# Nanobody mutations against a DUF1491 family protein

The target is a DUF1491 family protein from Hyphomicrobiales.

Target sequence: MRITSELFVSQLMRRVFNDGGFAAVERKGAESAGAIYIVTRDRLGQVTLYAPAFQSLVEESGTRAFVREAQTEEVEFRARFEREARFDPDFWLVEIETSEPEKYLEILEA

Starting nanobody: EVQLVESGGGVVQPGGSLRLSCVASRIIVRDSIMAWYRQTPGNQRDWLATIMIDGDTYYADSVKGRFTVSRDNAKNTVYLQMNSLRPEDTALYYCRDLLDGYWGQGTLVTVSS

Backbone model:
């Protein structure tokens, strides 16, 4: 079973809000199949990006898996975001506020 | 181009009530996730309330029980009912489309004793 990117994002945001967290789309992507990137930020301004796993990009399964990237500063994150937009204009960037991203995301080992 | 236009702000005494409106164009409110924020000078915008596509609502602790977000899909409008207003609620209030990232221009609420 495969759900659209927009539905995945809205369901994710609901789960975060339901647990008392905050969520917002920082960049809207293609509704049907845009790649989905998830970001968390700590109190010091450090950014953690959860990028789609290659298996999720090539598989037609309904489950989306992510790979945790090394934590960066906001400036470095923005630069990566700008580069990504030039090569893939259809991706989603979604911020979620949680100390337990694994509760919401299937995160594959690095 | 998406436009979100807030209105209903004004001056009110502590304990009073106001209802803010956010009229949307070029998006359909029922099909999006809509939220209210506020901002005081020199501070970041604070999230207050969200209404989901299916109508479920969520609130920040600071306003829970006093503020209610709702919508009228026929008017393509989102509302924020603000009750039991306090001086610290004085701020510029913004409507936001959380799926598309668009912000309104803001409407000023002043609560003064």
């Amino acid at each position: 079973m495969r759900i659209t990117s927009e539905l995945f994002v809205s369901q994710l945001m609901r789960r975060v809000f339901n647990d008392g967290g905050f969520a917002a789309v920082e960049r809207k992507g293609a509704e049907s199949a845009g790649a989905i990137y998830i970001v968390t930020r700590d109190r010091l301004g450090q950014v953690t990006l959860y990028a789609p796993a290659f298996q999720s990009l090539v598989e037609e399964s309904g489950t989306r898996a992510f790979v945790r990237e090394a934590q960066t500063e906001e400036v470095e994150f923005r630069a990566r975001f700008e580069r990504e937009a030039r090569f893939d204009p259809d991706f989603w960037l979604v911020e979620i506020e949680t100390s337990e991203p694994e509760k919401y995301l299937e995160i594959l080992e690095a | 181009e998406v436009q979100l236009v807030e209105s209903g702000g004004g001056v009110v005494q502590p304990g009073g009530s106001l209802r803010l409106s956010c009229v949307a164009s070029r998006i359909i409110v029922r099909d999006s996730i809509m939220a209210w924020y506020r901002q005081t000078p020199g501070n970041q915008r604070d999230w207050l309330a969200t209404i989901m596509i299916d109508g479920d609502t969520y609130y920040a602790d600071s306003v829970k029980g006093r503020f209610t977000v709702s919508r009228d899909n026929a008017k393509n409008t989102v509302y924020l009912q603000m009750n039991s207003l306090r001086p610290e609620d004085t701020a510029l209030y913004y409507c936001r489309d959380l799926l598309d990232g668009y912000w309104g221009q803001g409407t000023l609420v002043t609560v003064s004793s």

All structures and outcomes here are computed predictions, not measurements.

## Step 1: Y58H and G101Y

With Y58H in CDR2 and G101Y in CDR3, the modelled interface deteriorates. In the starting design, binder Y58 lies against target F17 and N18, while binder G101 only grazes target V25. The variant cannot be placed reliably on the target, and the effects of the two mutations cannot be separated. The starting design remains the current lead.

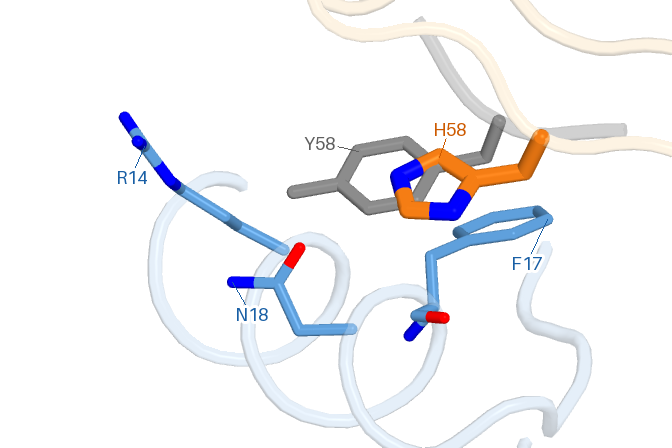
Y58H beside target R14, F17 and N18, with the old side chain gray, the new one orange and target residues blue. Here and below, any dashes link polar atoms that lie close in one sampled model; the text follows the consensus of the predictions, so the two can differ.

## Step 2: Y58L

Y58L gives a poorer predicted binder and is dropped. Leucine is hydrophobic but lacks the flat ring that tyrosine rests against F17 and N18 on the target's helix. Its own contacts are uncertain, but the result suggests that hydrophobicity alone is not enough here.

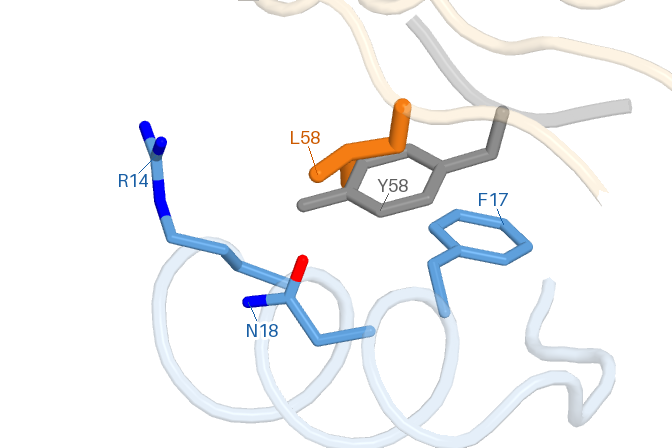
Y58L next to target R14, F17 and N18.

## Step 3: I33A

I33A, in CDR1, is expected to reduce affinity, so the current lead stands. The isoleucine meets S10 and M13 on the target's helix. No dependable pose emerges for the variant, but alanine is probably too short to fill the same space.

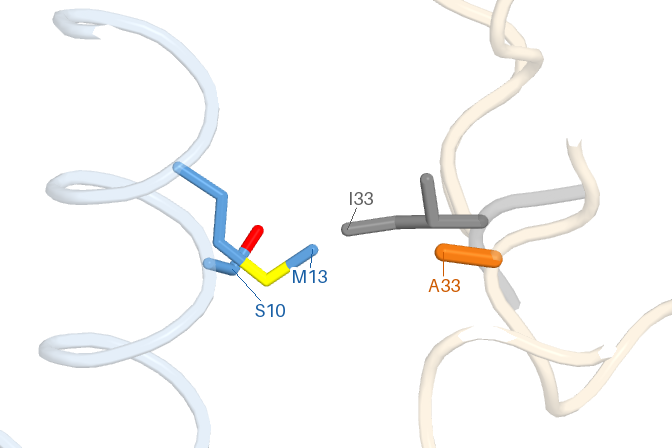
I33A with target S10 and M13.

## Step 4: L98M and G101S

The CDR3 pair L98M and G101S is inferior by the score, and neither is kept. Binder L98 nestles against target M13 and F17, and its backbone hydrogen-bonds to that of V25 in a target strand. The new contacts are unresolved. Flexible methionine may fit less snugly, or serine may restrict a loop shape that glycine allows.

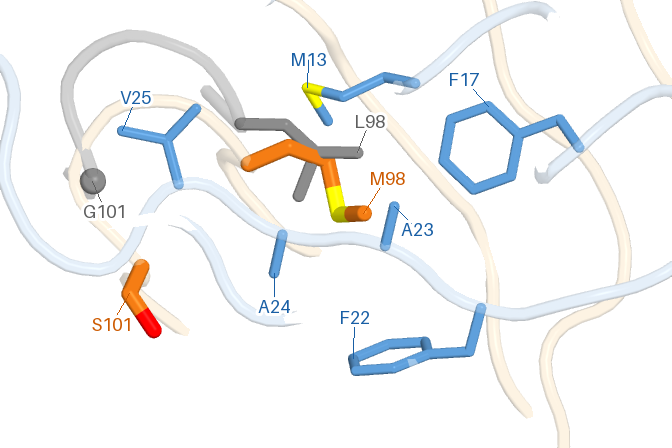
L98M and G101S among target M13, F17, F22 and V25.

## Step 5: L98T

The L98T variant is predicted to bind more weakly and is set aside. Threonine could in principle keep the backbone hydrogen bond to target V25, though the model is too uncertain to say. Being shorter and more polar than leucine, it probably covers target M13 and F17 less well.

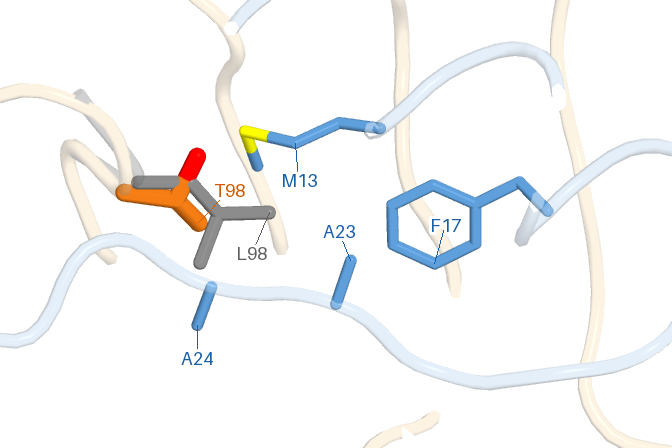
L98T laid onto the earlier design's pose, near target M13, F17, A23 and A24.

## Step 6: M52F and Y58F

M52F and Y58F, both in CDR2, improve the modelled interface, and this design becomes the current lead. Where binder M52 touches only target R14, F52 spreads across M13, R14 and F17. Binder F58 keeps tyrosine's contacts with target F17 and N18, so the hydroxyl appears dispensable. Elsewhere, binder L99 now meets target E6, while binder D100 comes close to that same negative charge.

Broader coverage of the helix by F52 is a plausible reason for the gain, but neither mutation is tested alone.

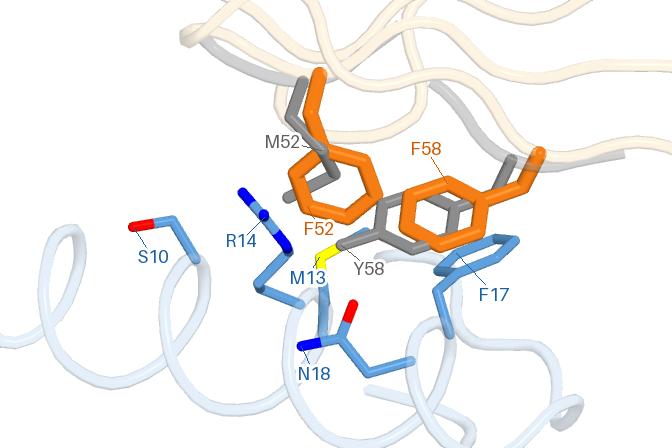
M52F and Y58F with target S10, M13, R14, F17 and N18.

## Step 7: D54S

D54S makes a far poorer predicted binder than the current lead and is discarded. Binder D54, in CDR2, forms a salt bridge with target R14, which neutral serine cannot reproduce. The variant has no trustworthy pose, but loss of this charge pair is a likely cause.

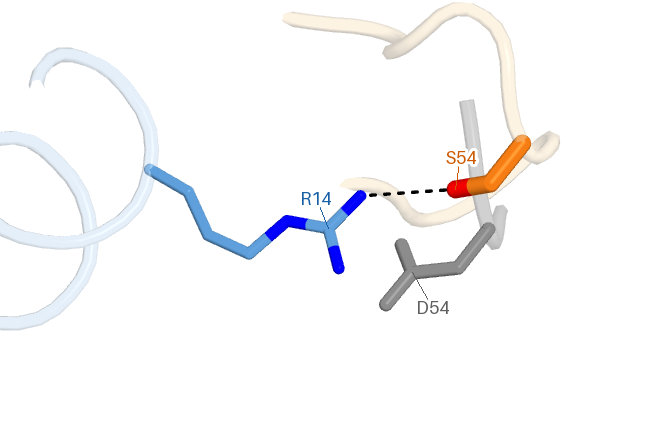
D54S beside target R14.

## Step 8: L98Y

Under L98Y the modelled interface deteriorates sharply, so leucine stays. The tyrosine's position is unclear. A large ring with a polar tip may not fit where leucine meets target M13 and F17, and could strain the backbone hydrogen bond to target V25.

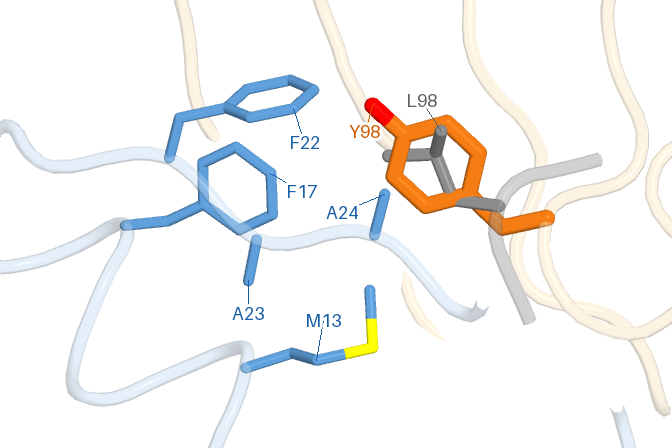
L98Y among target M13, F17, F22, A23 and A24.

## Step 9: L98Y and D100G

Combining L98Y with D100G is also far inferior to the current lead by the score, and the pair is rejected. Besides replacing leucine, it removes binder D100's salt bridge to target K28, along with the possible repulsion from target E6. No reliable complex results. Since L98Y alone already causes a large loss, little can be learned about the glycine.

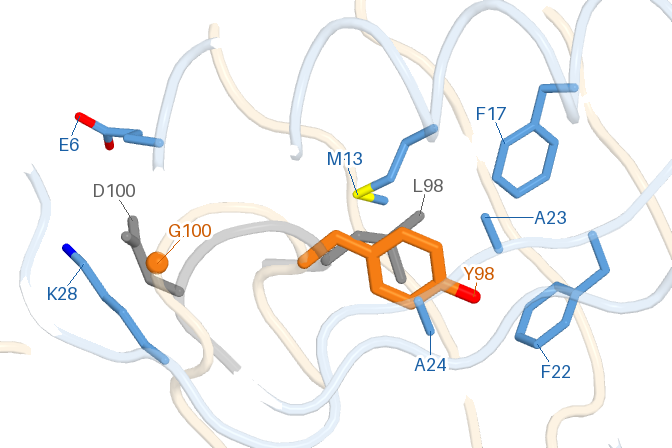
L98Y and D100G with target E6, M13, F17, F22 and K28.

## Step 10: D54F and D56S

D54F with D56S is expected to reduce affinity greatly, leaving the current lead unchanged. Both binder aspartates form salt bridges with target R14, and neither replacement is charged. The new arrangement is uncertain, but the arginine presumably loses its acidic partners in CDR2.

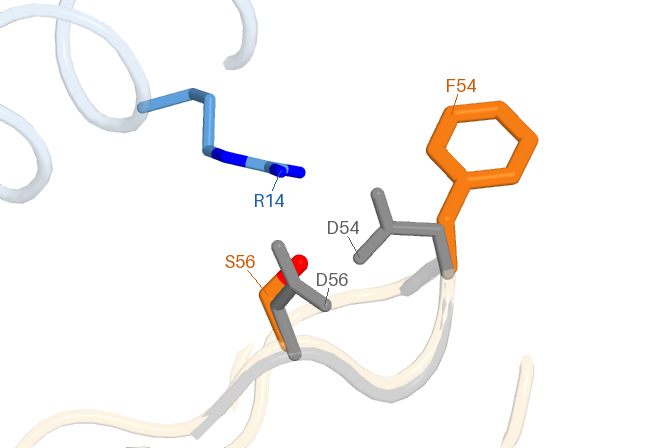
D54F and D56S laid onto the earlier design's pose, beside target R14.

## Step 11: D54V and L99F

A design carrying D54V and L99F is predicted to bind much more weakly and goes no further. Valine cannot make the salt bridge to target R14, and phenylalanine adds bulk where binder L99 touches target E6. The variant's contacts cannot be trusted. As in step 7, the lost charge could suffice to explain the result, leaving the effect of L99F unknown.

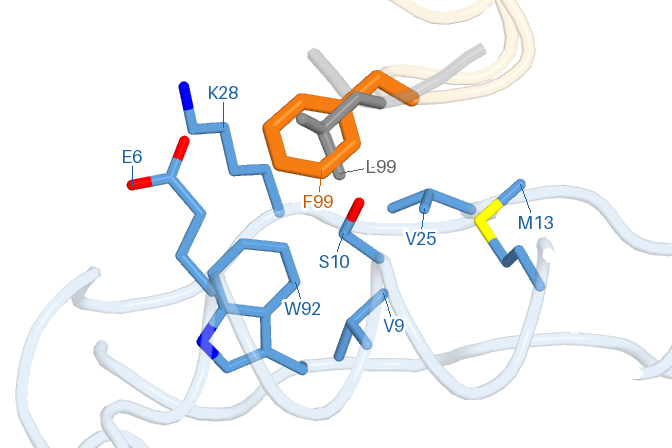
L99F with nearby target residues including E6, V9, M13 and W92.

## Step 12: T50H and G101L

T50H and G101L together yield a much poorer predicted binder, and both are dropped. The small binder T50 sits against target F17, and binder G101 just brushes target V25. Either larger side chain might crowd the interface, but without a settled pose the cause stays open.

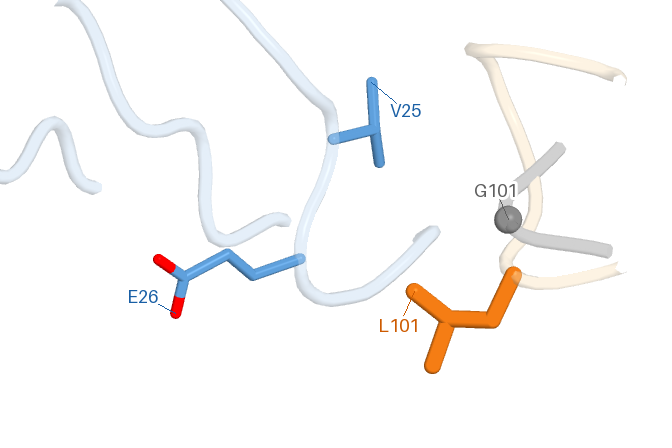
G101L near target V25 and E26.

## Step 13: D56A

D56A is expected to enhance affinity and joins the current lead. Binder D56 lies against target R14 and forms a salt bridge with it, whereas alanine hardly reaches it. Meanwhile, binder L98 gains a contact with target F22.

The local contacts alone do not explain the gain. With binder D54 already paired to the arginine, another nearby carboxylate may cost more in desolvation and repulsion than it returns.

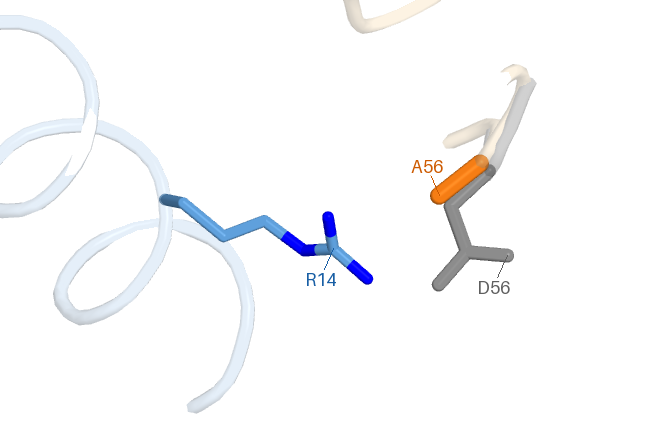
D56A next to target R14.

## Step 14: D54E and F58W

With D54E and F58W, the modelled interface deteriorates severely, and the current lead holds. Glutamate keeps the charge that pairs with target R14 but on a longer side chain. Tryptophan enlarges a ring that now fits against target R14, F17 and N18. The variant cannot be positioned with confidence, and either increase in size could be responsible.

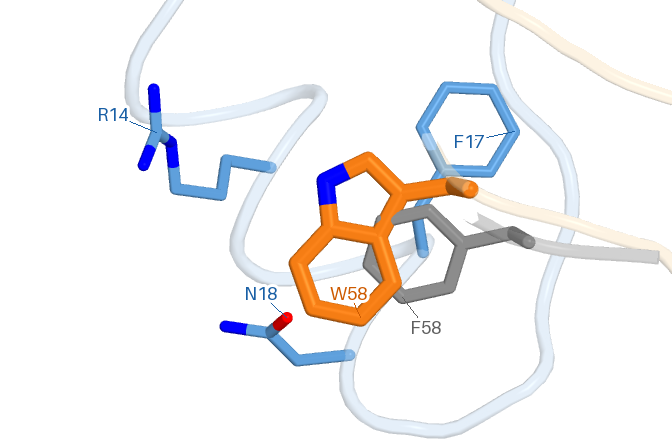
F58W with target R14, F17 and N18.

## Step 15: F58Q and D100W

F58Q plus D100W is far inferior by the score and is not adopted. Glutamine gives up the aromatic face presented to target R14, F17 and N18, while tryptophan removes the salt bridge to target K28 and adds bulk. Where the new side chains settle is unknown, and both may contribute.

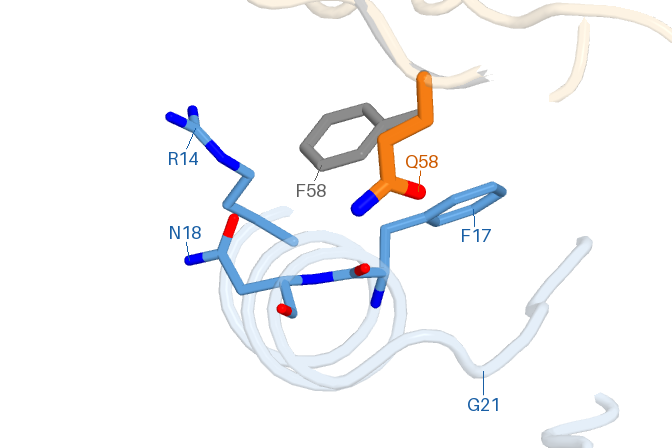
F58Q laid onto the earlier design's pose, near target R14, F17, N18 and G21.

## Step 16: I53P and D100N

The design with I53P and D100N is predicted to bind more tightly and becomes the current lead. Binder N100 still rests against target K28, exchanging the salt bridge for a hydrogen bond, and it places no negative charge near target E6. Binder position 53 makes no consistent target contact before or after, though proline may stiffen CDR2.

Other contacts shift too. Binder R96 gains a hydrogen bond to the backbone of target V25, and binder L99 reaches target V9. Binder I33, F52 and L98 lose touch with target S10, M13 and F22, respectively. Relief of charge repulsion is a reasonable explanation, but the proline's share cannot be separated out.

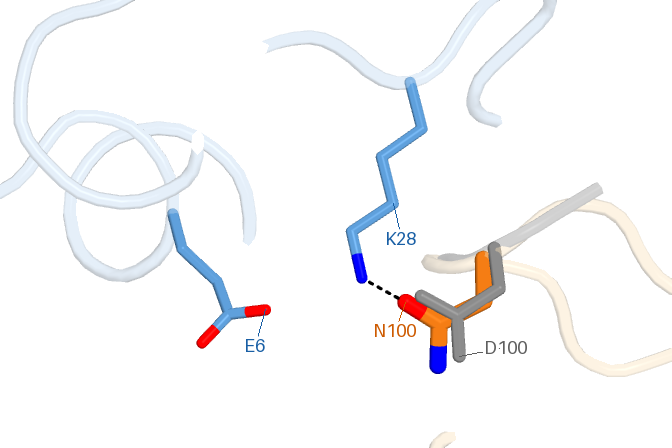
D100N with target E6 and K28.

## Step 17: F58V and L99E

F58V and L99E are expected to reduce affinity steeply, so neither is carried forward. Valine lacks the ring that covers target R14 and F17. Glutamate replaces a leucine lying against target E6 and V9, and may bring back repulsion from E6. Both explanations are inferences, as the variant has no well-defined pose.

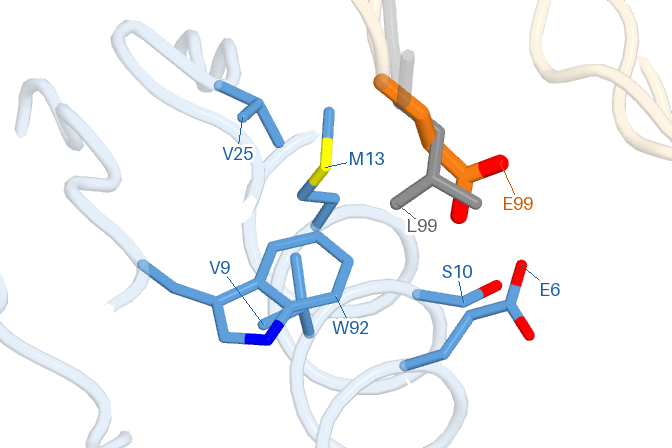
L99E with nearby target residues including E6, V9, M13 and W92.

## The resulting design

The best design is the one from step 16, carrying M52F, I53P, D56A, Y58F and D100N. It is a far better predicted binder than the starting nanobody, and its interface is modelled with confidence.

Final sequence: EVQLVESGGGVVQPGGSLRLSCVASRIIVRDSIMAWYRQTPGNQRDWLATIFPDGATFYADSVKGRFTVSRDNAKNTVYLQMNSLRPEDTALYYCRDLLNGYWGQGTLVTVSS

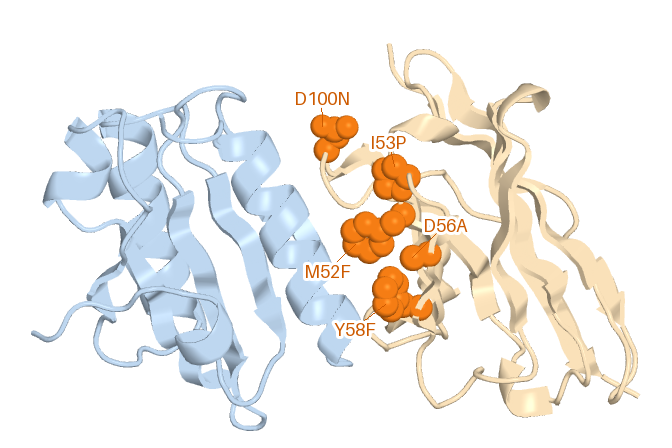
The whole final complex, with the target pale blue, the binder pale orange and side chains that differ from the start as orange spheres.

## What this target wants from a binder

The predictions favor well-fitted hydrophobic cover over the target helix at M13, R14 and F17. Binder F52 and F58 supply aromatic rings, supported by I33 and T50, while framework W47 and Y37 extend the cover to target F22. Target R14 is best served by aspartate at binder position 54, with alanine preferred over another aspartate at 56.

In CDR3, the models favor leucine at 98, against target M13 and F17, with both its backbone and binder R96 hydrogen-bonding to the backbone of target V25. Leucine at 99 covers target E6 and V9, and neutral, polar asparagine at 100 engages target K28.

The predictions argue against shrinking binder I33, replacing D54 or L98, or moving away from phenylalanine or tyrosine at 58. Negative charge near target E6 and extra bulk at binder positions 50 and 101 also look unfavorable, though that evidence comes only from paired mutations.